Substitutions in a minibinder against translation initiation factor 5A

Target, translation initiation factor 5A from Methanocaldococcus jannaschii: MPGTKQVNVGSLKVGQYVMIDGVPCEIVDISVSKPGKHGGAKARVVGIGIFEKVKKEFVAPTSSKVEVPIIDRRKGQVLAIMGDMVQIMDLQTYETLELPIPEGIEGLEPGGEVEYIEAVGQYKITRVIGGK

Starting minibinder, 89 residues: ERERRRRRRLEFYAPLSRDERVFFATLLLQYRRFLRRGGGSEAEFLAAIRALKSLPFFRRLFERQAGGGRPLSEREVYEEVKRRYAALQ

This is the structural model for those sequences.
Amino acid sequence: MPGTKQVNVGSLKVGQYVMIDGVPCEIVDISVSKPGKHGGAKARVVGIGIFEKVKKEFVAPTSSKVEVPIIDRRKGQVLAIMGDMVQIMDLQTYETLELPIPEGIEGLEPGGEVEYIEAVGQYKITRVIGGK
Amino acid sequence: ERERRRRRRLEFYAPLSRDERVFFATLLLQYRRFLRRGGGSEAEFLAAIRALKSLPFFRRLFERQAGGGRPLSEREVYEEVKRRYAALQ
Repeated sequence: MPGTKQVNVGSLKVGQYVMIDGVPCEIVDISVSKPGKHGGAKARVVGIGIFEKVKKEFVAPTSSKVEVPIIDRRKGQVLAIMGDMVQIMDLQTYETLELPIPEGIEGLEPGGEVEYIEAVGQYKITRVIGGK
Repeated sequence: ERERRRRRRLEFYAPLSRDERVFFATLLLQYRRFLRRGGGSEAEFLAAIRALKSLPFFRRLFERQAGGGRPLSEREVYEEVKRRYAALQ
């Protein structure tokens, strides 16, 4: 799948990202168990969608492979705020984008700098950098 | 083609100050939207410039772009935006 790579399930940690049912998620919980002394360990991985607030989970052997999204972390400058959307300019490419305003974000204002991410063709502002 | 437009953006924006980038990028984006809607009359775009100018942050940017003299008129801004848009194509 473009924009992803494979890792062992056993290498996953809370705060990292994983693809679950085609949805890029941030891991919020991992529980590892062994069915017996000689059985392979299994992990239950719970994630919250990065771009949509959906809870996803899976169970798999720790030795199995899973896709994780490649996260591209970028900086942008706020241009205009229009209702529930914000226009930004990427500070490396100078392309303009229109993104949803994330819930709970504070300090978003024209001229301000933000960090945002791209993963699997989707975009999200993750924080405001030093407002005024 | 795509790489040429990217290079033009880099050449245009890289030497600008932070405030100059916001000023021109915002106006160019509004102009692009204006053109995508069929252009309409010059008066419609001038009204959009006036609306943007009424916002405190952008009002200060318009004053800074006046080059130490009187503030640029909406028509002067429009002509400059048109020229720069063509150069970025």

The site covered target strand residues from Q77 to E98, together with nearby loops and the P110/G111 patch. Binder helices 1, 2 and 4 faced it. No binder was made or assayed; all structures and binding effects were computed. Each variant was built on the best design so far, called the template.

1. R18→Y + L29→N + F58→L. In helix 2, binder R18 hydrogen-bonded to target Q77 and G111, and L29 lay against target Q87. In helix 4, F58 touched target P110. Predicted outcome: loss of affinity. The variant could not be placed reliably, leaving the cause unresolved, and the starting design remained the template.

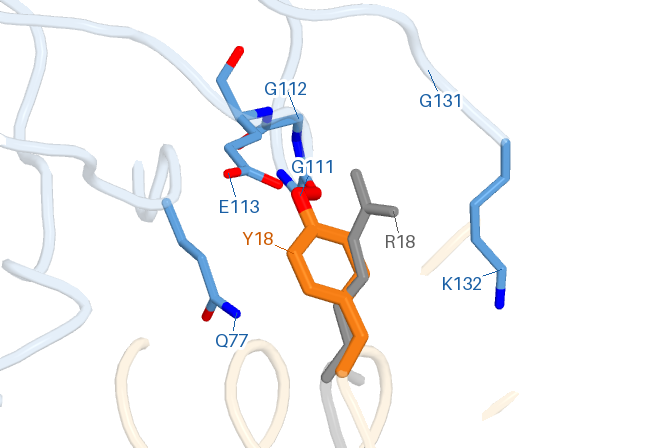
R18→Y near target Q77, G111 and K132, with the old side chain gray, the new one orange and target residues blue. In every panel, a dashed line is a polar contact in that particular model; only those that persist from model to model count as bonds in the text.

2. R9→F + A14→W + F57→Y. In helix 1, binder R9 hydrogen-bonded to the target T93 backbone and formed a salt bridge with E95. Binder A14 touched target Y94, and F57 in helix 4 covered target P110 and G111. Per the model, this set probably lowered affinity greatly. No dependable pose emerged. Losing arginine's polar contacts or crowding target Y94 with tryptophan could have contributed.

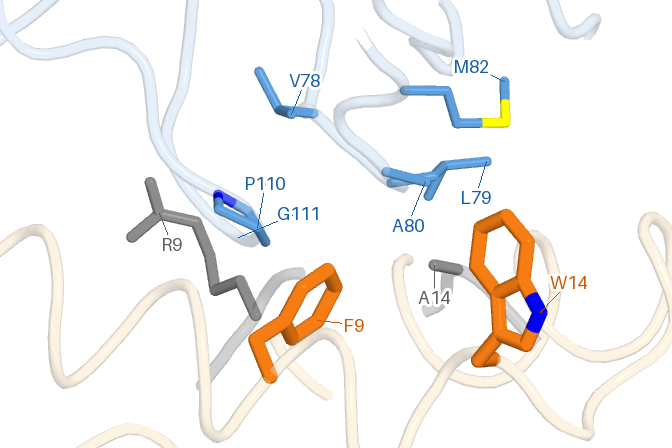
R9→F + A14→W, with the template laid onto the variant's pose, near target L79, M82 and P110.

3. R9→N + Y13→M + F58→W. Binder R9 engaged target T93 through E95, Y13 in helix 1 rested on target M89 and Y94, and F58 met target P110. Predicted binding was about preserved, and the template stood. N9 hydrogen-bonded to the target T93 and Y94 backbones, M13 kept only target Y94, and W58 bonded to the target L79 backbone. Binder R6 took over the salt bridge to target E95, perhaps compensating for the missing arginine.

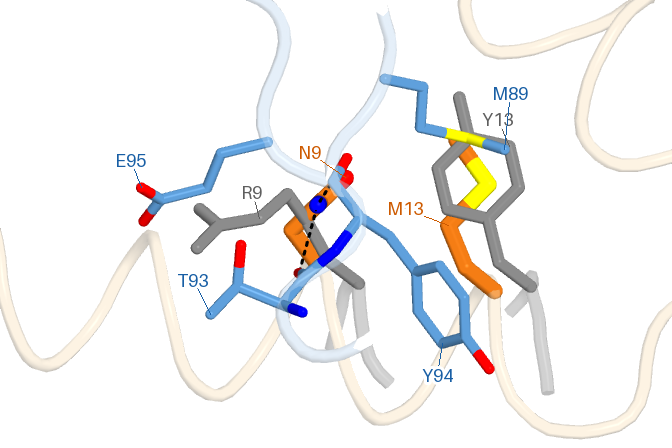
R9→N + Y13→M beside target M89, T93, Y94 and E95.

4. F57→Y. Binder F57 lay against target P110 and G111. The computed consequence was strengthened binding, and this variant became the template. Y57 retained only the contact with target P110, while binder R18 lost its backbone hydrogen bond to target Q77. These contacts did not explain the gain.

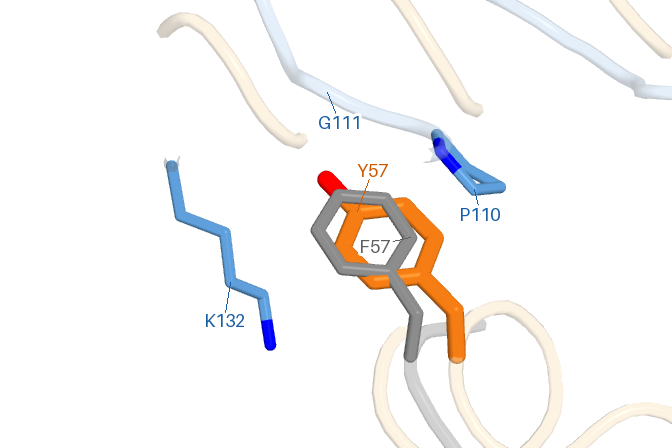
F57→Y beside target P110, G111 and K132.

5. V22→Y. Binder V22, in helix 2, touched target Q77 and L79. The variant was predicted to bind about as strongly as the template and was not kept. Y22 additionally reached target V78, P110 and G111 and hydrogen-bonded to the L79 backbone. However, binder Y57 left target P110 and binder R9 lost its salt bridge, possibly cancelling the benefit.

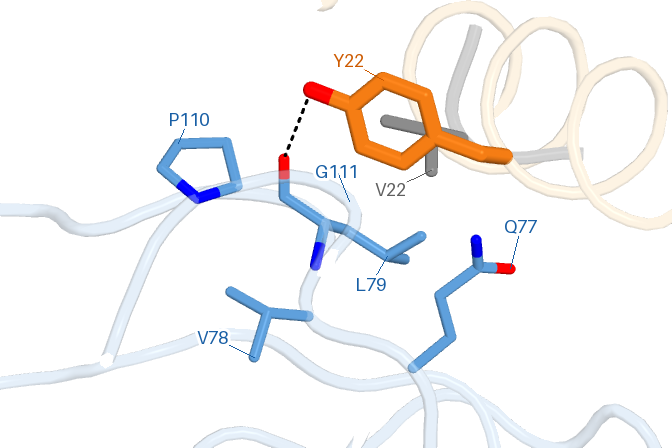
V22→Y among target Q77, V78, L79, P110 and G111.

6. A25→G + L29→M + F58→Y. Binder A25, in helix 2, sat against target L79 and M89; L29 touched target Q87; and F58 now only grazed target L79 and P110. Predicted outcome: a slight gain of affinity, making this the template. G25 made little contact, but M29 spanned target Q87, T96 and L97. Y58 rested on target P110, and both it and binder T26 hydrogen-bonded to the target L79 backbone. Methionine's flexible reach and tyrosine's hydroxyl may have helped, though neither was tried alone.

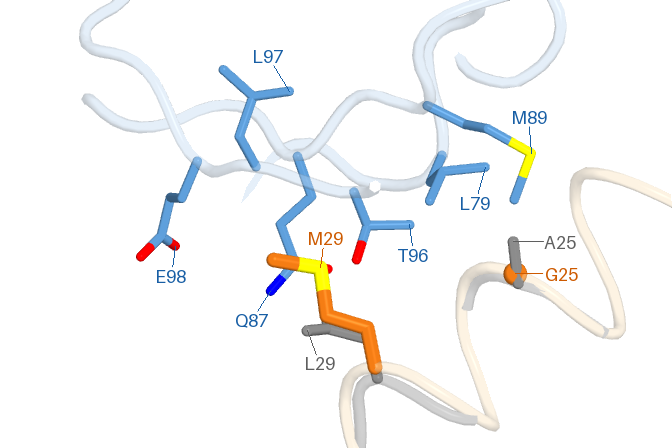
L29→M + A25→G near target L79, Q87, M89, T96 and L97.

7. F23→L + A43→E + A87→E. These binder positions, in helices 2, 3 and 5, had no persistent target contact. Per the model, the set probably did not alter affinity, and it was not adopted. The new side chains also stayed off the target, and contacts gained elsewhere brought no evident benefit.

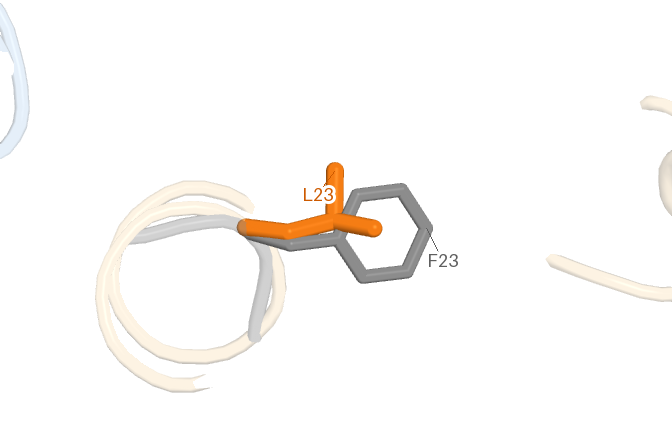
F23→L, with no target residue close enough to draw.

8. R9→L + R21→L + Q30→S. Binder R9 bonded to target T93 and E95. In helix 2, R21 hydrogen-bonded to target Q77 and lay across M89 and Y94, while binder Q30 had no lasting contact. Modelled binding was severely impaired, with no trustworthy pose. Leucine could replace neither arginine's polar interactions, a plausible but unisolated cause.

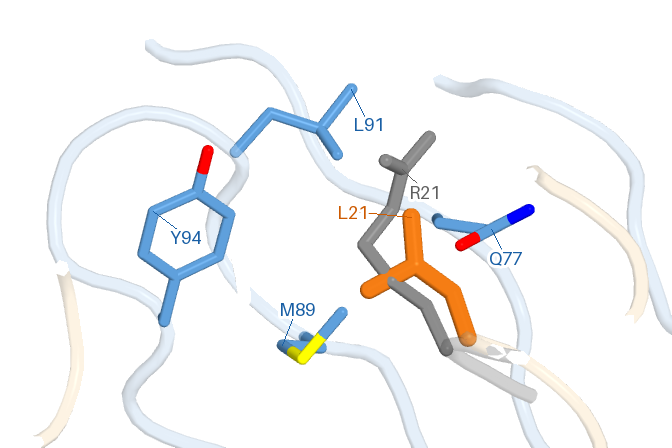
R21→L near target Q77, M89, L91 and Y94.

9. R9→W + L10→M + Y13→T. All three helix 1 residues touched target Y94, with R9 also engaging target T93 and E95, and Y13 target M89. The predicted consequence was greatly weakened binding. The new contacts were uncertain, but the set may have dismantled the cluster around target Y94.

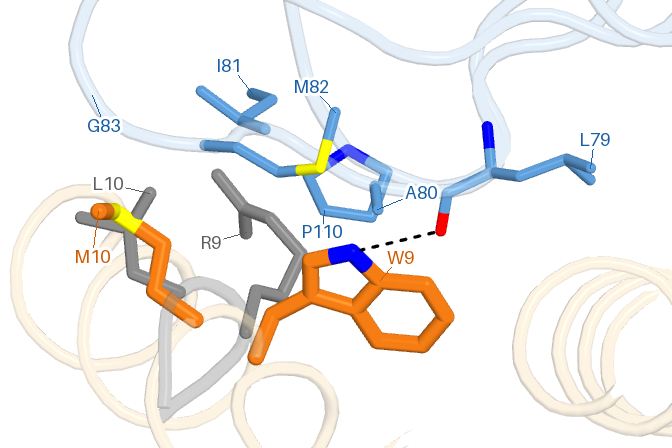
R9→W + L10→M, with the template laid onto the variant's pose, near target L79, M82 and P110.

10. G25→S. Binder G25 only brushed target L79 and M89. The variant was expected to bind far less strongly than the template and had no reliable pose. Since alanine had fitted earlier, serine's hydroxyl may have lacked room or a hydrogen-bond partner against this nonpolar patch.

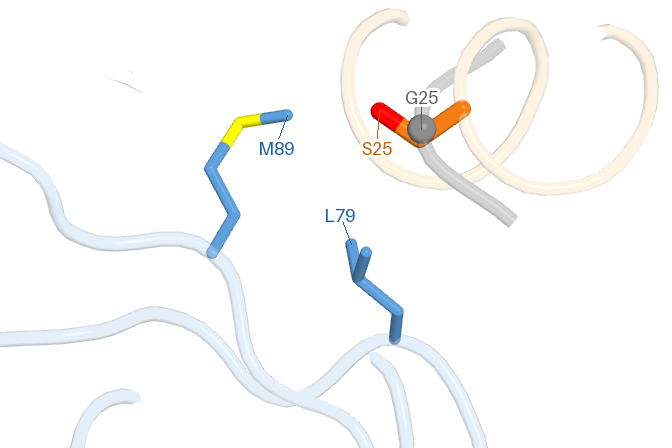
G25→S facing target L79 and M89.

11. R18→S + G25→M + M29→H. Along helix 2, R18 touched target G111, G25 skimmed target L79 and M89, and M29 covered target Q87, T96 and L97. Predicted outcome: a large loss of affinity. No convincing complex emerged. Crowding at binder position 25 would fit the serine result, although the other substitutions may have contributed.

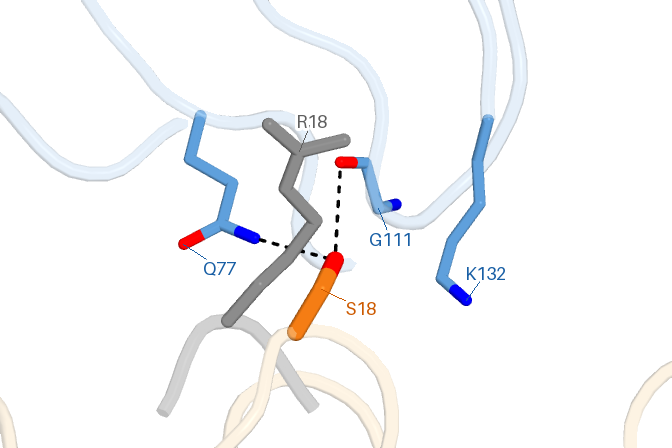
R18→S near target Q77, G111 and K132.

12. Y57→F. This reversal removed the hydroxyl from the binder ring resting on target P110. Per the model, affinity was probably unchanged, so Y57 stayed. F57 held the same contact, suggesting that the ring sufficed here and that tyrosine's earlier advantage depended on the surrounding design.

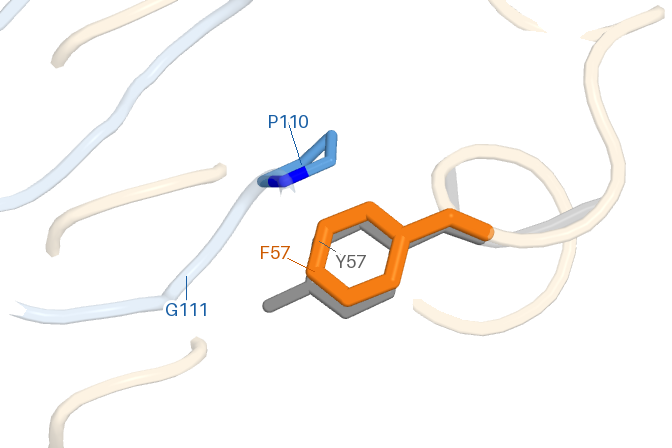
Y57→F beside target P110 and G111.

13. A14→R + Q30→A + Q65→A. Binder A14 touched target Y94; the glutamines, in helices 2 and 4, had no stable target contacts. Computed binding was essentially preserved, and the template was retained. R14 still met target Y94, suggesting room for a long, flexible side chain.

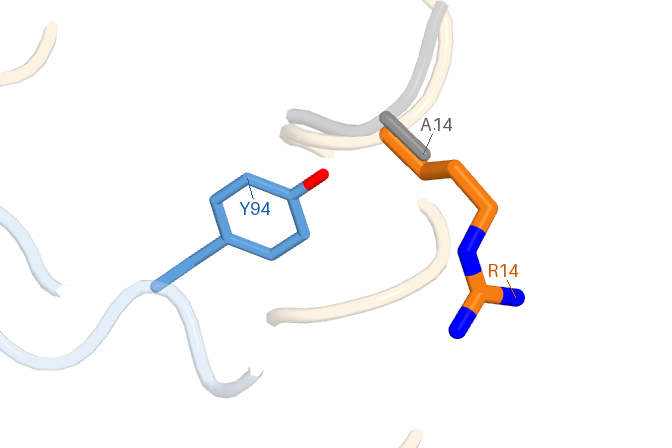
A14→R beside target Y94.

14. E11→A + P15→K + S41→T. Neither binder E11 in helix 1 nor the two loop residues consistently touched the target. The modelled consequence was preserved binding, and the set was not kept. The replacements likewise stayed out of the interface, which probably explained their small effect.

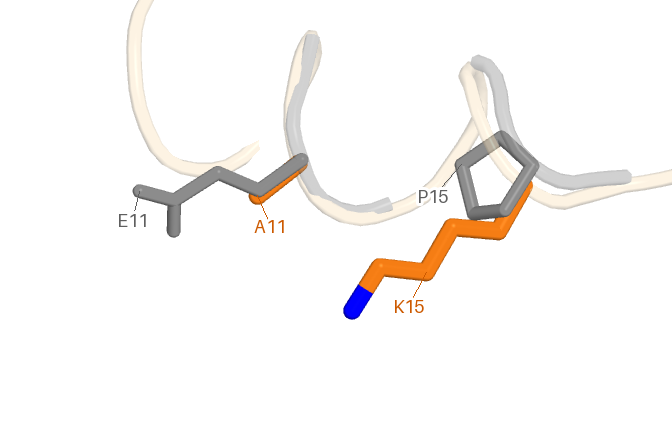
E11→A + P15→K, with no target residue within drawing range.

15. L10→I + A14→E + A48→S. Binder L10 and A14 contacted target Y94, while A48 in helix 3 lay outside the interface. The variant was predicted to bind about as strongly as the template, which stayed. I10 and E14 both still touched target Y94, apparently conserving the packing.

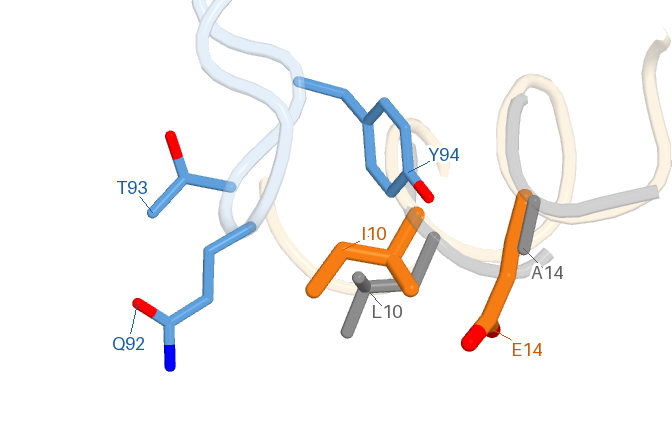
L10→I + A14→E near target Q92, T93 and Y94.

16. L10→I + A48→S + E80→I. Binder L10 leaned on target Y94; A48 and the helix 5 residue E80 had no regular target contact. Predicted outcome: gain of affinity, and the variant became the template. I10 kept its contact, while S48 and I80 remained off the target, so the contacts did not explain the gain. Comparison with variant 15 pointed to E80→I or to retaining A14, without separating them.

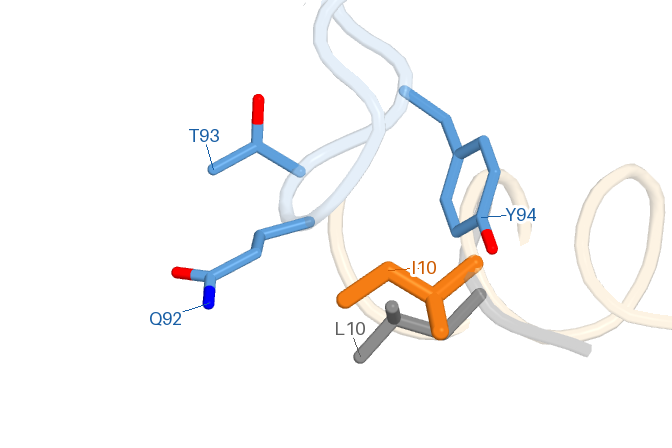
L10→I near target Q92, T93 and Y94.

The best design was variant 16, carrying L10→I + A25→G + L29→M + A48→S + F57→Y + F58→Y + E80→I. It was predicted to bind far better than the start, with moderate confidence in its interface.

Final sequence: ERERRRRRRIEFYAPLSRDERVFFGTLLMQYRRFLRRGGGSEAEFLASIRALKSLPYYRRLFERQAGGGRPLSEREVYEIVKRRYAALQ

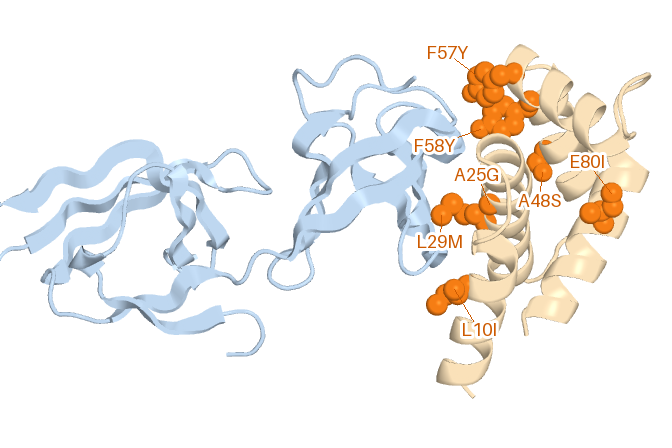
The final complex, with the target pale blue, the binder pale orange and side chains differing from the start as orange spheres.

On helix 1, the predictions favor a polar residue at position 9, such as arginine reaching target T93 and E95. An aliphatic residue at 10 and tyrosine at 13 pack around target Y94, while binder position 14 accepts alanine, arginine or glutamate.

On helix 2, they favor glycine or alanine at 25, opposite target L79 and M89, and methionine or leucine at 29, against target Q87. In the final model, binder R18 and R21 engage target Q77, and binder R32 and R33 bond to target T96 and E98, respectively. Aromatic rings at binder positions 57 and 58 cover target P110, with binder Y58 and T26 hydrogen-bonding to the target L79 backbone.

The clearest thing to avoid is serine at binder position 25, and probably anything larger. Hydrophobic replacements for R9 and removal of R18 or R21 also accompanied predicted losses, though only in combination with other substitutions.